# Editing a minibinder against a Pseudoalteromonas orphan protein

Our target is an orphan protein from Pseudoalteromonas: MLSKYVSALAMCGLLVLSPFTYADLSSVPKPDNLDIRMQLDDEYPMILTGFVRLNAQQVLNFYFDKLGDPTNMVEEIGRQTLFFKQSNETIKISVYQQNDWTEISIMVTQ

We start from a three-helix minibinder of 74 residues: MSARERFRASVRHVARRIVAGLREYNRRVGDPPPRLSDAEIREMARGLILFYIGTDDADLRADGAAIVDEVMAE

In silico complex, binder last:
């Protein structure tokens, strides 16, 4: 019987897989002058979060220009999440404007 | 181990990485923006964990948020 926890493990990529390729989070484009607060790229999920003095639309346009059309896009109040698929990886990018700063969070999963 | 126990352990591992990473930023001498308060670290870590889990299921989101609180208290 498939439980919600089994589904969550699958969605997060928490089930045991043996990837043979290694990706570097540094290859994901980042706007100039991004103030990186945290970058974790030693294992999946690879995670970066930071703040930039751009509005949310400018950040979205940056990623559309650099990565093209996302495979999926989710919008909540004040937050936009872009999904991109490259090779065997999923790239999620959260864009959340907070006054004069926009928070960018990048998560790469396999 | 049950699927729930596996889920919680995996989320806790990620939460520990996130909280430690955000605390490490505070240890570095830097320019703006300002240091993160514990409240800001908790809220950022909660957001990143919910982003990681990627579901609207209330129970899974509650588990994720609780795990962050537990990790912050370590």
């Amino acid at each position: 019987m498939l439980s919600k926890y089994v589904s969550a493990l699958a969605m997060c990529g928490l089930l045991v897989l043996s990837p043979f390729t290694y990706a570097d989070l540094s290859s994901v484009p980042k706007p100039d002058n991004l103030d990186i607060r945290m970058q974790l790229d030693d294992e999946y999920p690879m995670i970066l979060t930071g703040f930039v003095r751009l509005n949310a639309q400018q950040v979205l346009n940056f990623y559309f220009d650099k990565l093209g059309d996302p495979t999926n896009m989710v919008e909540e109040i004040g937050r936009q999440t872009l999904f991109f698929k490259q090779s065997n990886e999923t790239i999620k990018i959260s864009v959340y404007q907070q006054n004069d700063w926009t928070e960018i969070s990048i998560m790469v999963t396999q | 181990m049950s699927a729930r126990e596996r889920f919680r352990a995996s989320v806790r591992h990620v939460a520990r990485r996130i909280v430690a990473g955000l605390r490490e930023y505070n240890r570095r001498v830097g320019d703006p923006p300002p240091r993160l308060s514990d409240a800001e670290i908790r809220e950022m870590a909660r957001g990143l964990i919910l982003f990681y889990i990627g579901t609207d299921d209330a129970d899974l989101r509650a588990d994720g948020a609780a795990i962050v609180d537990e990790v912050m208290a370590e």

Let's walk over the site. The binder's first helix runs past target strand residues R37, M38 and L40 and an acidic loop carrying D42 and E43. Its second helix lies on the strands around target T49, K92 and M107, while its third reaches K4 and Y5 near the target's N-terminus.

Every structure and binding effect here is computed, not measured. From now on, residues belong to the binder unless I assign them to the target.

## Step 1: L22I/L48I

With L22I/L48I, predicted affinity falls sharply below that of the starting design. Position 22 still rests on target M38, but position 48, in the second helix, moves from target T49 to I47. Isoleucine branches closer to the backbone than leucine, so shape may matter here as well as hydrophobicity. We keep the starting design.

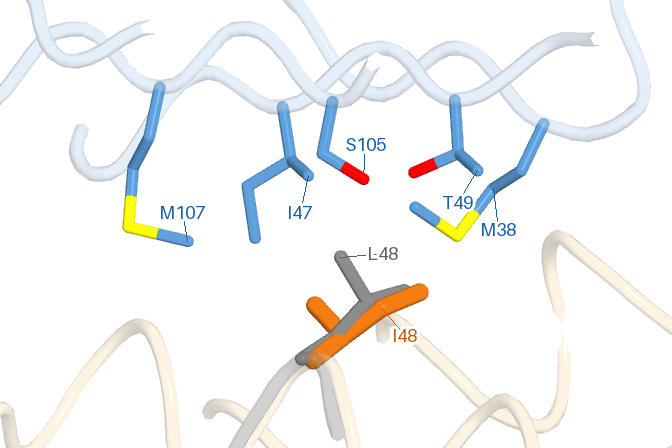
L48I near target M38, I47 and T49, with the old side chain gray, the new one orange and target residues blue. Only one of the repeated predictions is pictured each time, with dashes for its possible hydrogen bonds; some don't hold up in repeat predictions, and the text doesn't count them.

## Step 2: R17N/Y25Q

Introduced into the binder, R17N/Y25Q lowers the computed affinity. R17, in the first helix, lies against target L40 and E43, forms salt bridges with D42 and E43, and hydrogen-bonds to that loop's backbone. Short, neutral asparagine manages only a hydrogen bond to target E43. Q25 also loses tyrosine's hydrogen bond to target R37, so either edit could be costly. We keep neither.

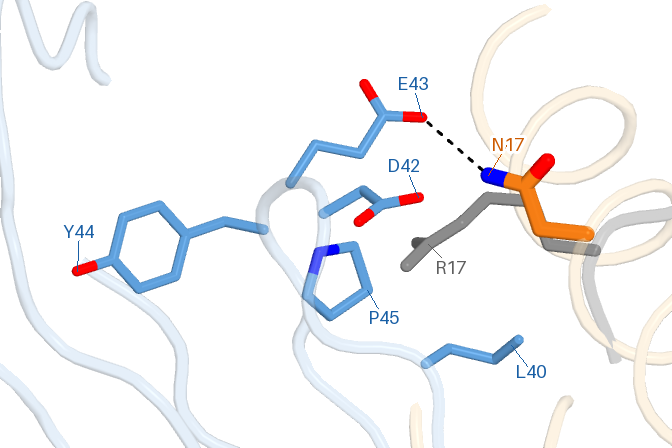
R17N beside target L40, D42, E43 and P45.

## Step 3: F7I/Y25L/D57W

Against the best design so far, F7I/Y25L/D57W is predicted to give a poorer binder. I7 gives up phenylalanine's contacts with target Y5, A8 and L9, and W57 cannot replace aspartate's salt bridge to target K4. L25 still touches target R37 but has no hydroxyl to bond with it. With losses in separate places, we can't single out a cause.

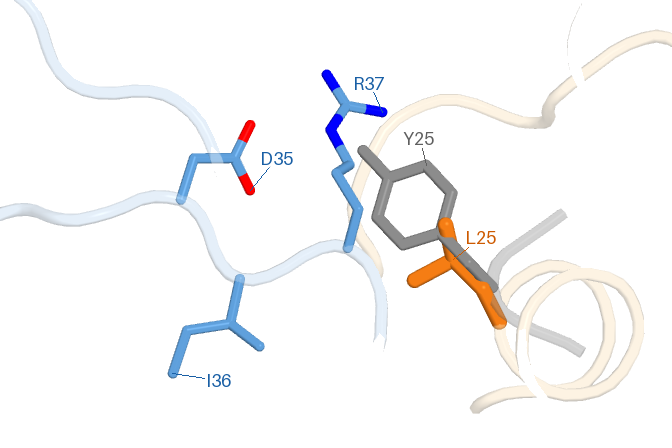
Y25L beside target D35, I36 and R37.

## Step 4: R4Y/R17M

The likely effect of R4Y/R17M is that binding gets much weaker. Y4 stays against target Y5 but loses the hydrogen bond. M17 lies along target L40 and E43 as arginine does, without the salt bridges or backbone hydrogen bonds. I infer that filling this space is not enough, although the edit at position 4 may share the blame.

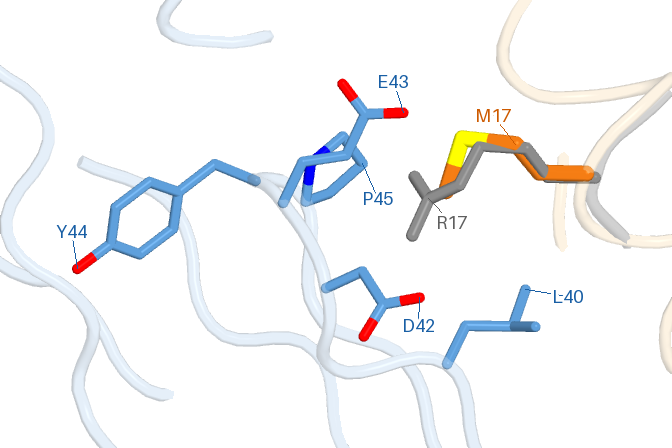
R17M among target L40, D42, E43 and P45.

## Step 5: F7N/L48Y/D57E

Our prediction for F7N/L48Y/D57E is that it makes the design bind worse. Y48 keeps target T49, adds M38 and hydrogen-bonds to E103. Meanwhile N7 and E57 let go of the target's N-terminal segment, even though glutamate preserves the charge that pairs with target K4. Those losses may outweigh the gains, or tyrosine may itself fit poorly.

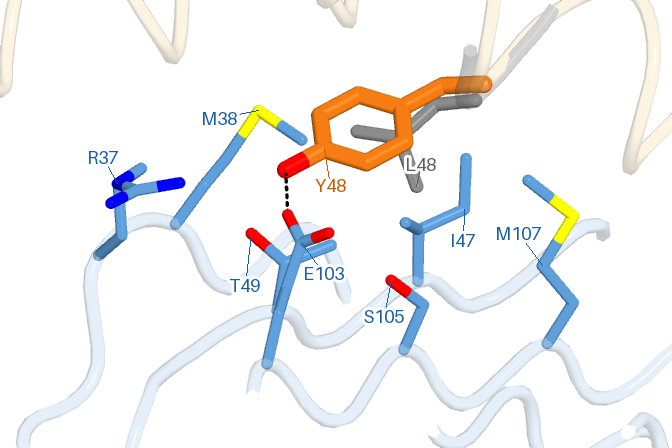
L48Y with target M38, T49 and E103.

## Step 6: A3S/R17L/L48F

With A3S/R17L/L48F, the modelled binder holds the target far less firmly. Position 3 only grazes the target either way. F48 spreads over target M38, I47, S105 and M107, but L17 hardly reaches target L40, and H13 loses its hydrogen bond to target E43. Broader hydrophobic contact apparently doesn't make up for releasing the acidic loop.

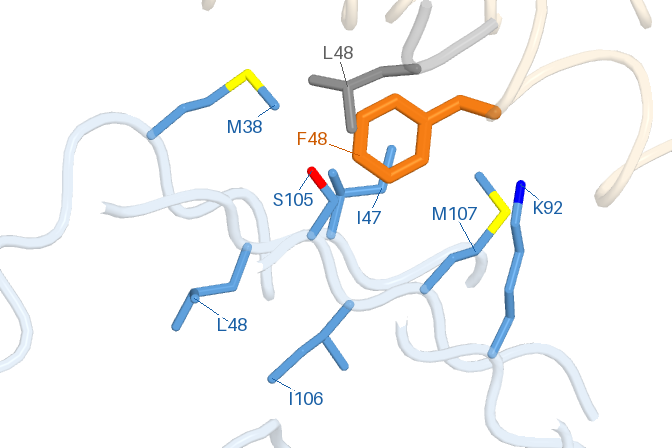
L48F facing target M38, I47, S105 and M107.

## Step 7: R4F/P32I/L48M

With R4F/P32I/L48M, expected affinity drops steeply. F4 loses the hydrogen bond to target Y5, I32 in the loop finds target R53, and M48 touches target M38 as well as T49. Nearby, the binder's F51 slips off target I93 and S105, and Y52 leaves target L14. Perhaps the second helix sits less well. We are still working from the starting design.

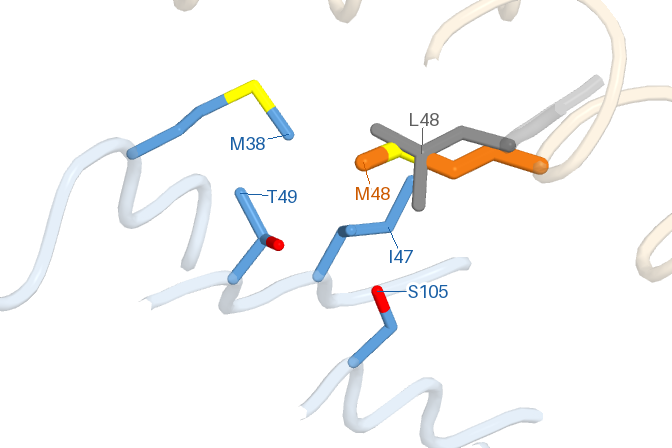
L48M near target M38, I47, T49 and S105.

## Step 8: L22F/F51M

Introducing L22F/F51M improves the predicted affinity. The larger F22 keeps target M38 and extends to T49, while L48 shifts from target T49 to I47. M51 gives up target T81 but retains the contacts around K92, S94 and M107, including its own backbone's hydrogen bond to target K92. In the third helix, R61 gains a salt bridge with target E76.

An aromatic ring at 22 and a flexible chain at 51 may let the helices settle better on the strands, though we can't divide the credit. We carry both edits forward.

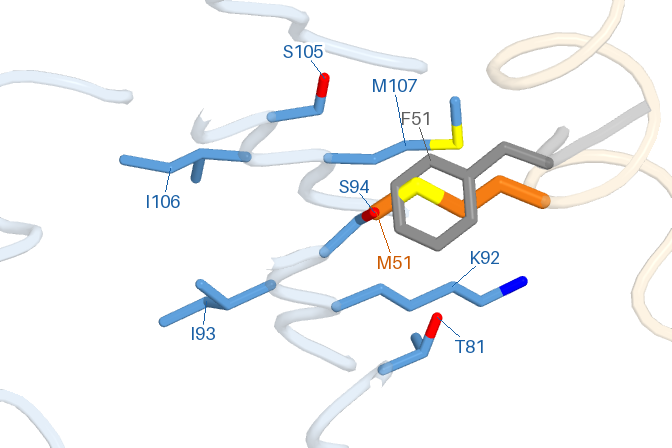
F51M with target T81, K92, S94 and M107.

## Step 9: R17P/L48I

Against this new best design so far, R17P/L48I is predicted to leave a far poorer binder. I48 touches target I47, just as leucine does. P17 keeps only target L40, abandoning all of arginine's polar links to the loop. Proline also lacks the backbone hydrogen that a helix relies on, so it may distort the first helix.

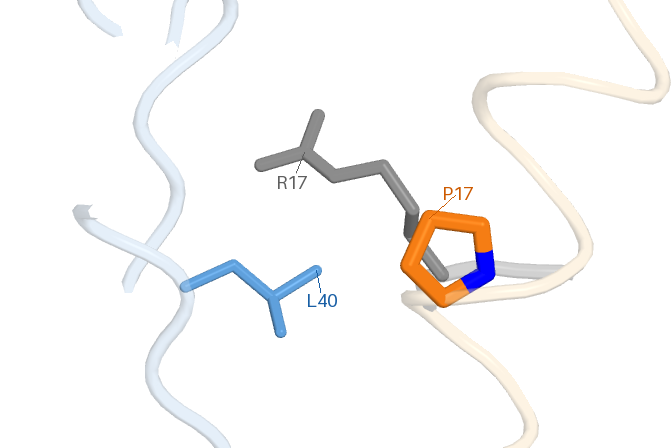
R17P near target L40, with the old binder laid onto the new pose.

## Step 10: R17K/F22Y

R17K/F22Y is likely to weaken binding. Lysine preserves the salt bridges with target D42 and E43, but loses the backbone hydrogen bonds and the contact with target L40. That suggests arginine's broad, hydrogen-bonding tip supplies more than charge. However, Y22 also loses target T49, so this isn't a clean test.

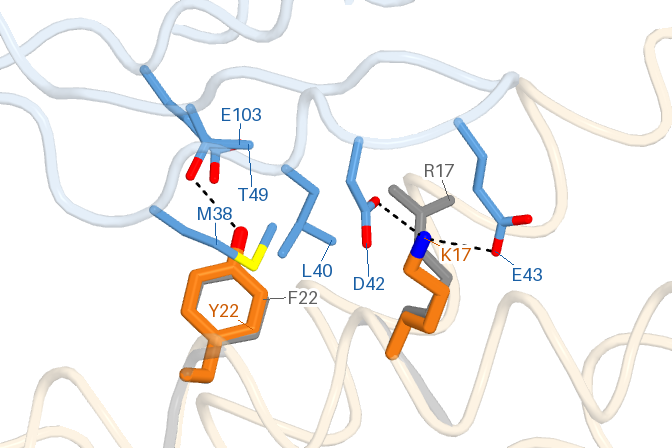
R17K/F22Y with target M38, L40, D42, E43 and T49, the old binder superimposed on the new pose.

## Step 11: P34S/L36F/M44R

For P34S/L36F/M44R, the computed verdict is that the design binds better. Position 34 just brushes target R37 before and after. Further along that loop, F36 settles against the target's R37 and F51, where leucine only skims R37. In the second helix, R44 trades methionine's contact with target F51 for a salt bridge with target E103.

Plausibly the ring takes over the nonpolar contact while arginine adds a charge pair. All three edits join L22F/F51M in the best design so far.

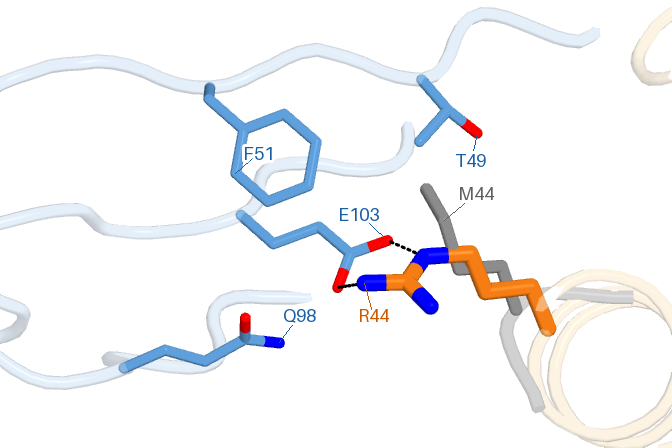
M44R beside target T49, F51, Q98 and E103.

## Step 12: V14T/G47S

With V14T/G47S, the binder is expected to hold the target about as firmly. Threonine has nearly valine's shape and keeps its place against target P45. S47 adds only a glancing touch on target R79. Little changes at the interface, and we leave both edits behind.

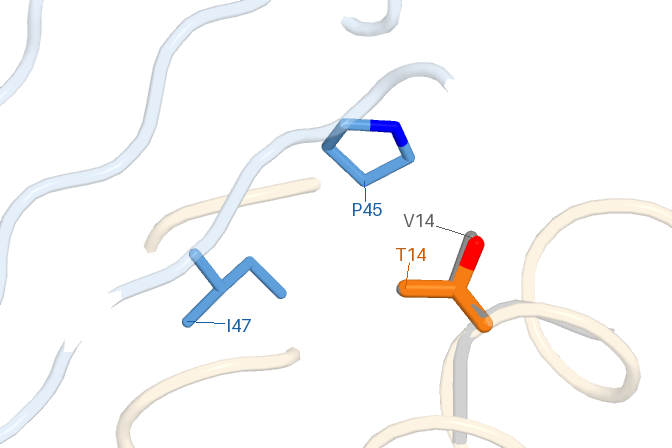
V14T near target P45 and I47, with the old binder overlaid on the new pose.

## Step 13: Y25W/L48S/R61Y

With Y25W/L48S/R61Y, modelled affinity falls a long way. W25 covers target I36 and R37 but loses the hydrogen bond. Small, polar S48 scarcely reaches target I47 and M107, probably leaving a hydrophobic patch underfilled. Neutral Y61 forfeits the salt bridge to target E76. Any of these could contribute.

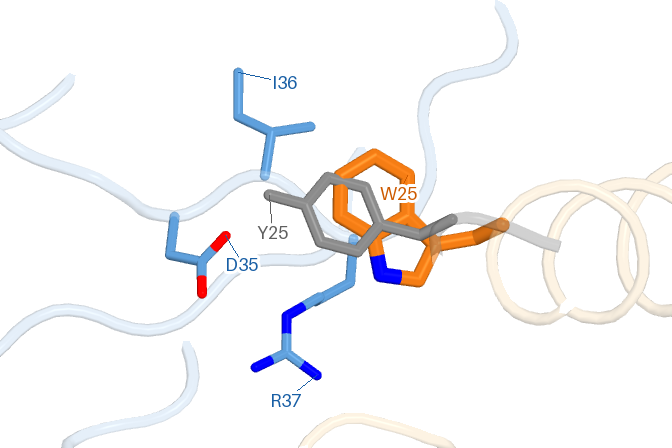
Y25W alongside target D35, I36 and R37.

## Step 14: G21V/F22V/Y52F

Introduced together, G21V/F22V/Y52F severely compromise the predicted affinity. V21 presses on target M38 and L40, where glycine makes little contact, while V22 loses target T49. F52 adds target C12, L14 and T109, and F36 leaves target F51. Crowding at 21 or the missing ring at 22 might be responsible, but the contacts don't readily explain so large a drop.

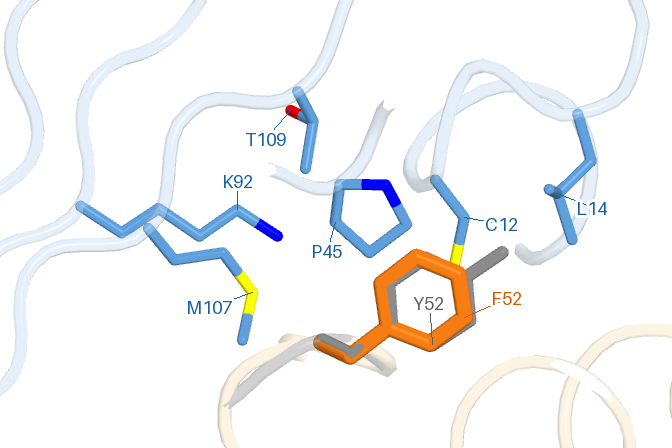
Y52F among target C12, L14, P45, M107 and T109, with the old binder laid onto the new pose.

## Step 15: V29R/G47S/T55P

Against the best design so far, V29R/G47S/T55P is predicted to leave binding essentially unchanged. R29 makes no lasting contact, and P55 only skims target V74 and F83. This time S47 hydrogen-bonds to target R79, but such a bond may gain little over bonding to water. We adopt none of these edits.

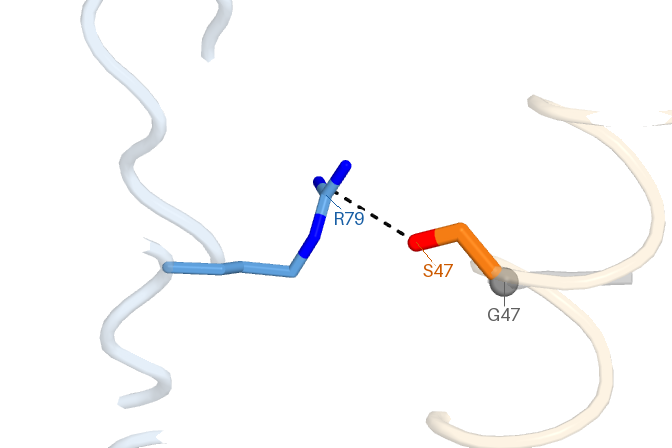
G47S next to target R79.

## Step 16: V14T/A66R

The likely effect of V14T/A66R is binding that is neither much stronger nor much weaker. T14 again sits on target P45, and position 66, in the third helix, stays out of the interface. R17 loses its salt bridge to target E43 without evident cost, so that particular link may be dispensable. We keep the design from step 11.

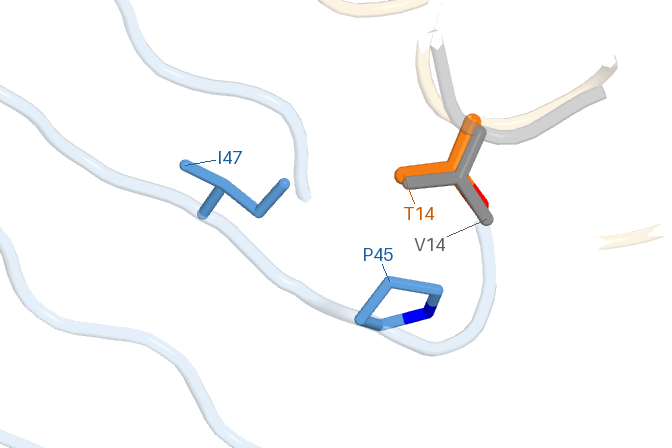
V14T beside target P45 and I47.

## Step 17: R17K/F36W/Y52F

Our prediction for R17K/F36W/Y52F is that it makes the design bind much worse. K17 again keeps the salt bridges but loses target L40 and the hydrogen bonds to the loop's backbone. W36 retains the target's R37 and F51. F52 picks up target C12 and L14, but its backbone no longer bonds to target K92. The lost hydrogen bonds are a plausible cause, though no edit is isolated.

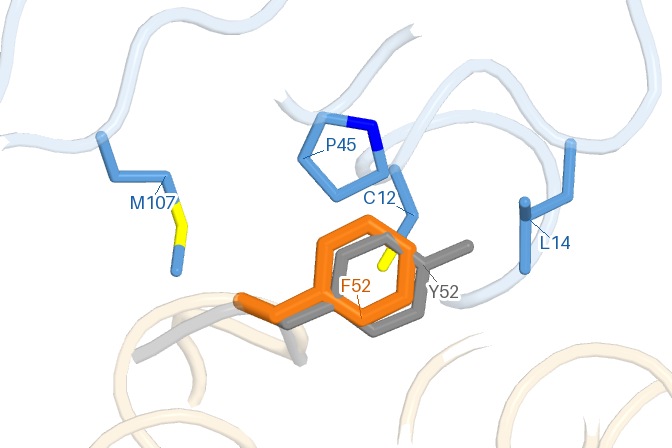
Y52F with target C12, L14, P45 and M107, the old binder superimposed on the new pose.

## What this target wants

The best design overall comes from step 11, carries L22F/P34S/L36F/M44R/F51M, and is predicted to bind better than the start: MSARERFRASVRHVARRIVAGFREYNRRVGDPPSRFSDAEIRERARGLILMYIGTDDADLRADGAAIVDEVMAE

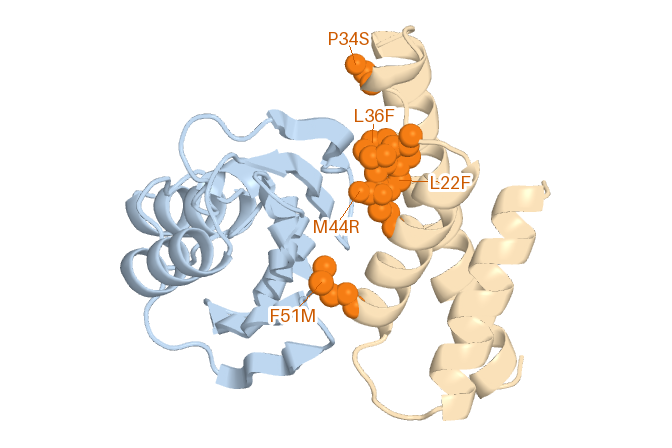
The whole final complex, with the target pale blue, the binder pale orange and side chains that differ from the start as orange spheres.

Its interface is modelled with confidence, but our edits always come in groups, so the lessons for single positions are inferences.

At the target's acidic loop, the predictions favor arginine at 17, which combines positive charge, nonpolar contact and hydrogen bonds to the backbone. Every design that replaces it fares worse, even with lysine. H13 supports it at target E43, and either valine or threonine at 14 suits target P45.

Across the target's strands, the predictions favor well-fitted hydrophobic side chains: I18 and L48 on target I47, F22 over target M38 and T49, and M51 and Y52 around target K92 and M107. Target R37 is served by aromatic rings, F36 and the hydrogen-bonding Y25. R44 and R61 supply positive partners for target E103 and E76.

The predictions discourage swapping leucine at 48, whether for a smaller, larger or differently branched side chain, and giving up the tyrosines at 25 and 52. They also give little reason to chase the target's N-terminal segment, which the best design no longer steadily touches. What they favor is a close hydrophobic fit on the strands, with arginine anchoring the acidic loop.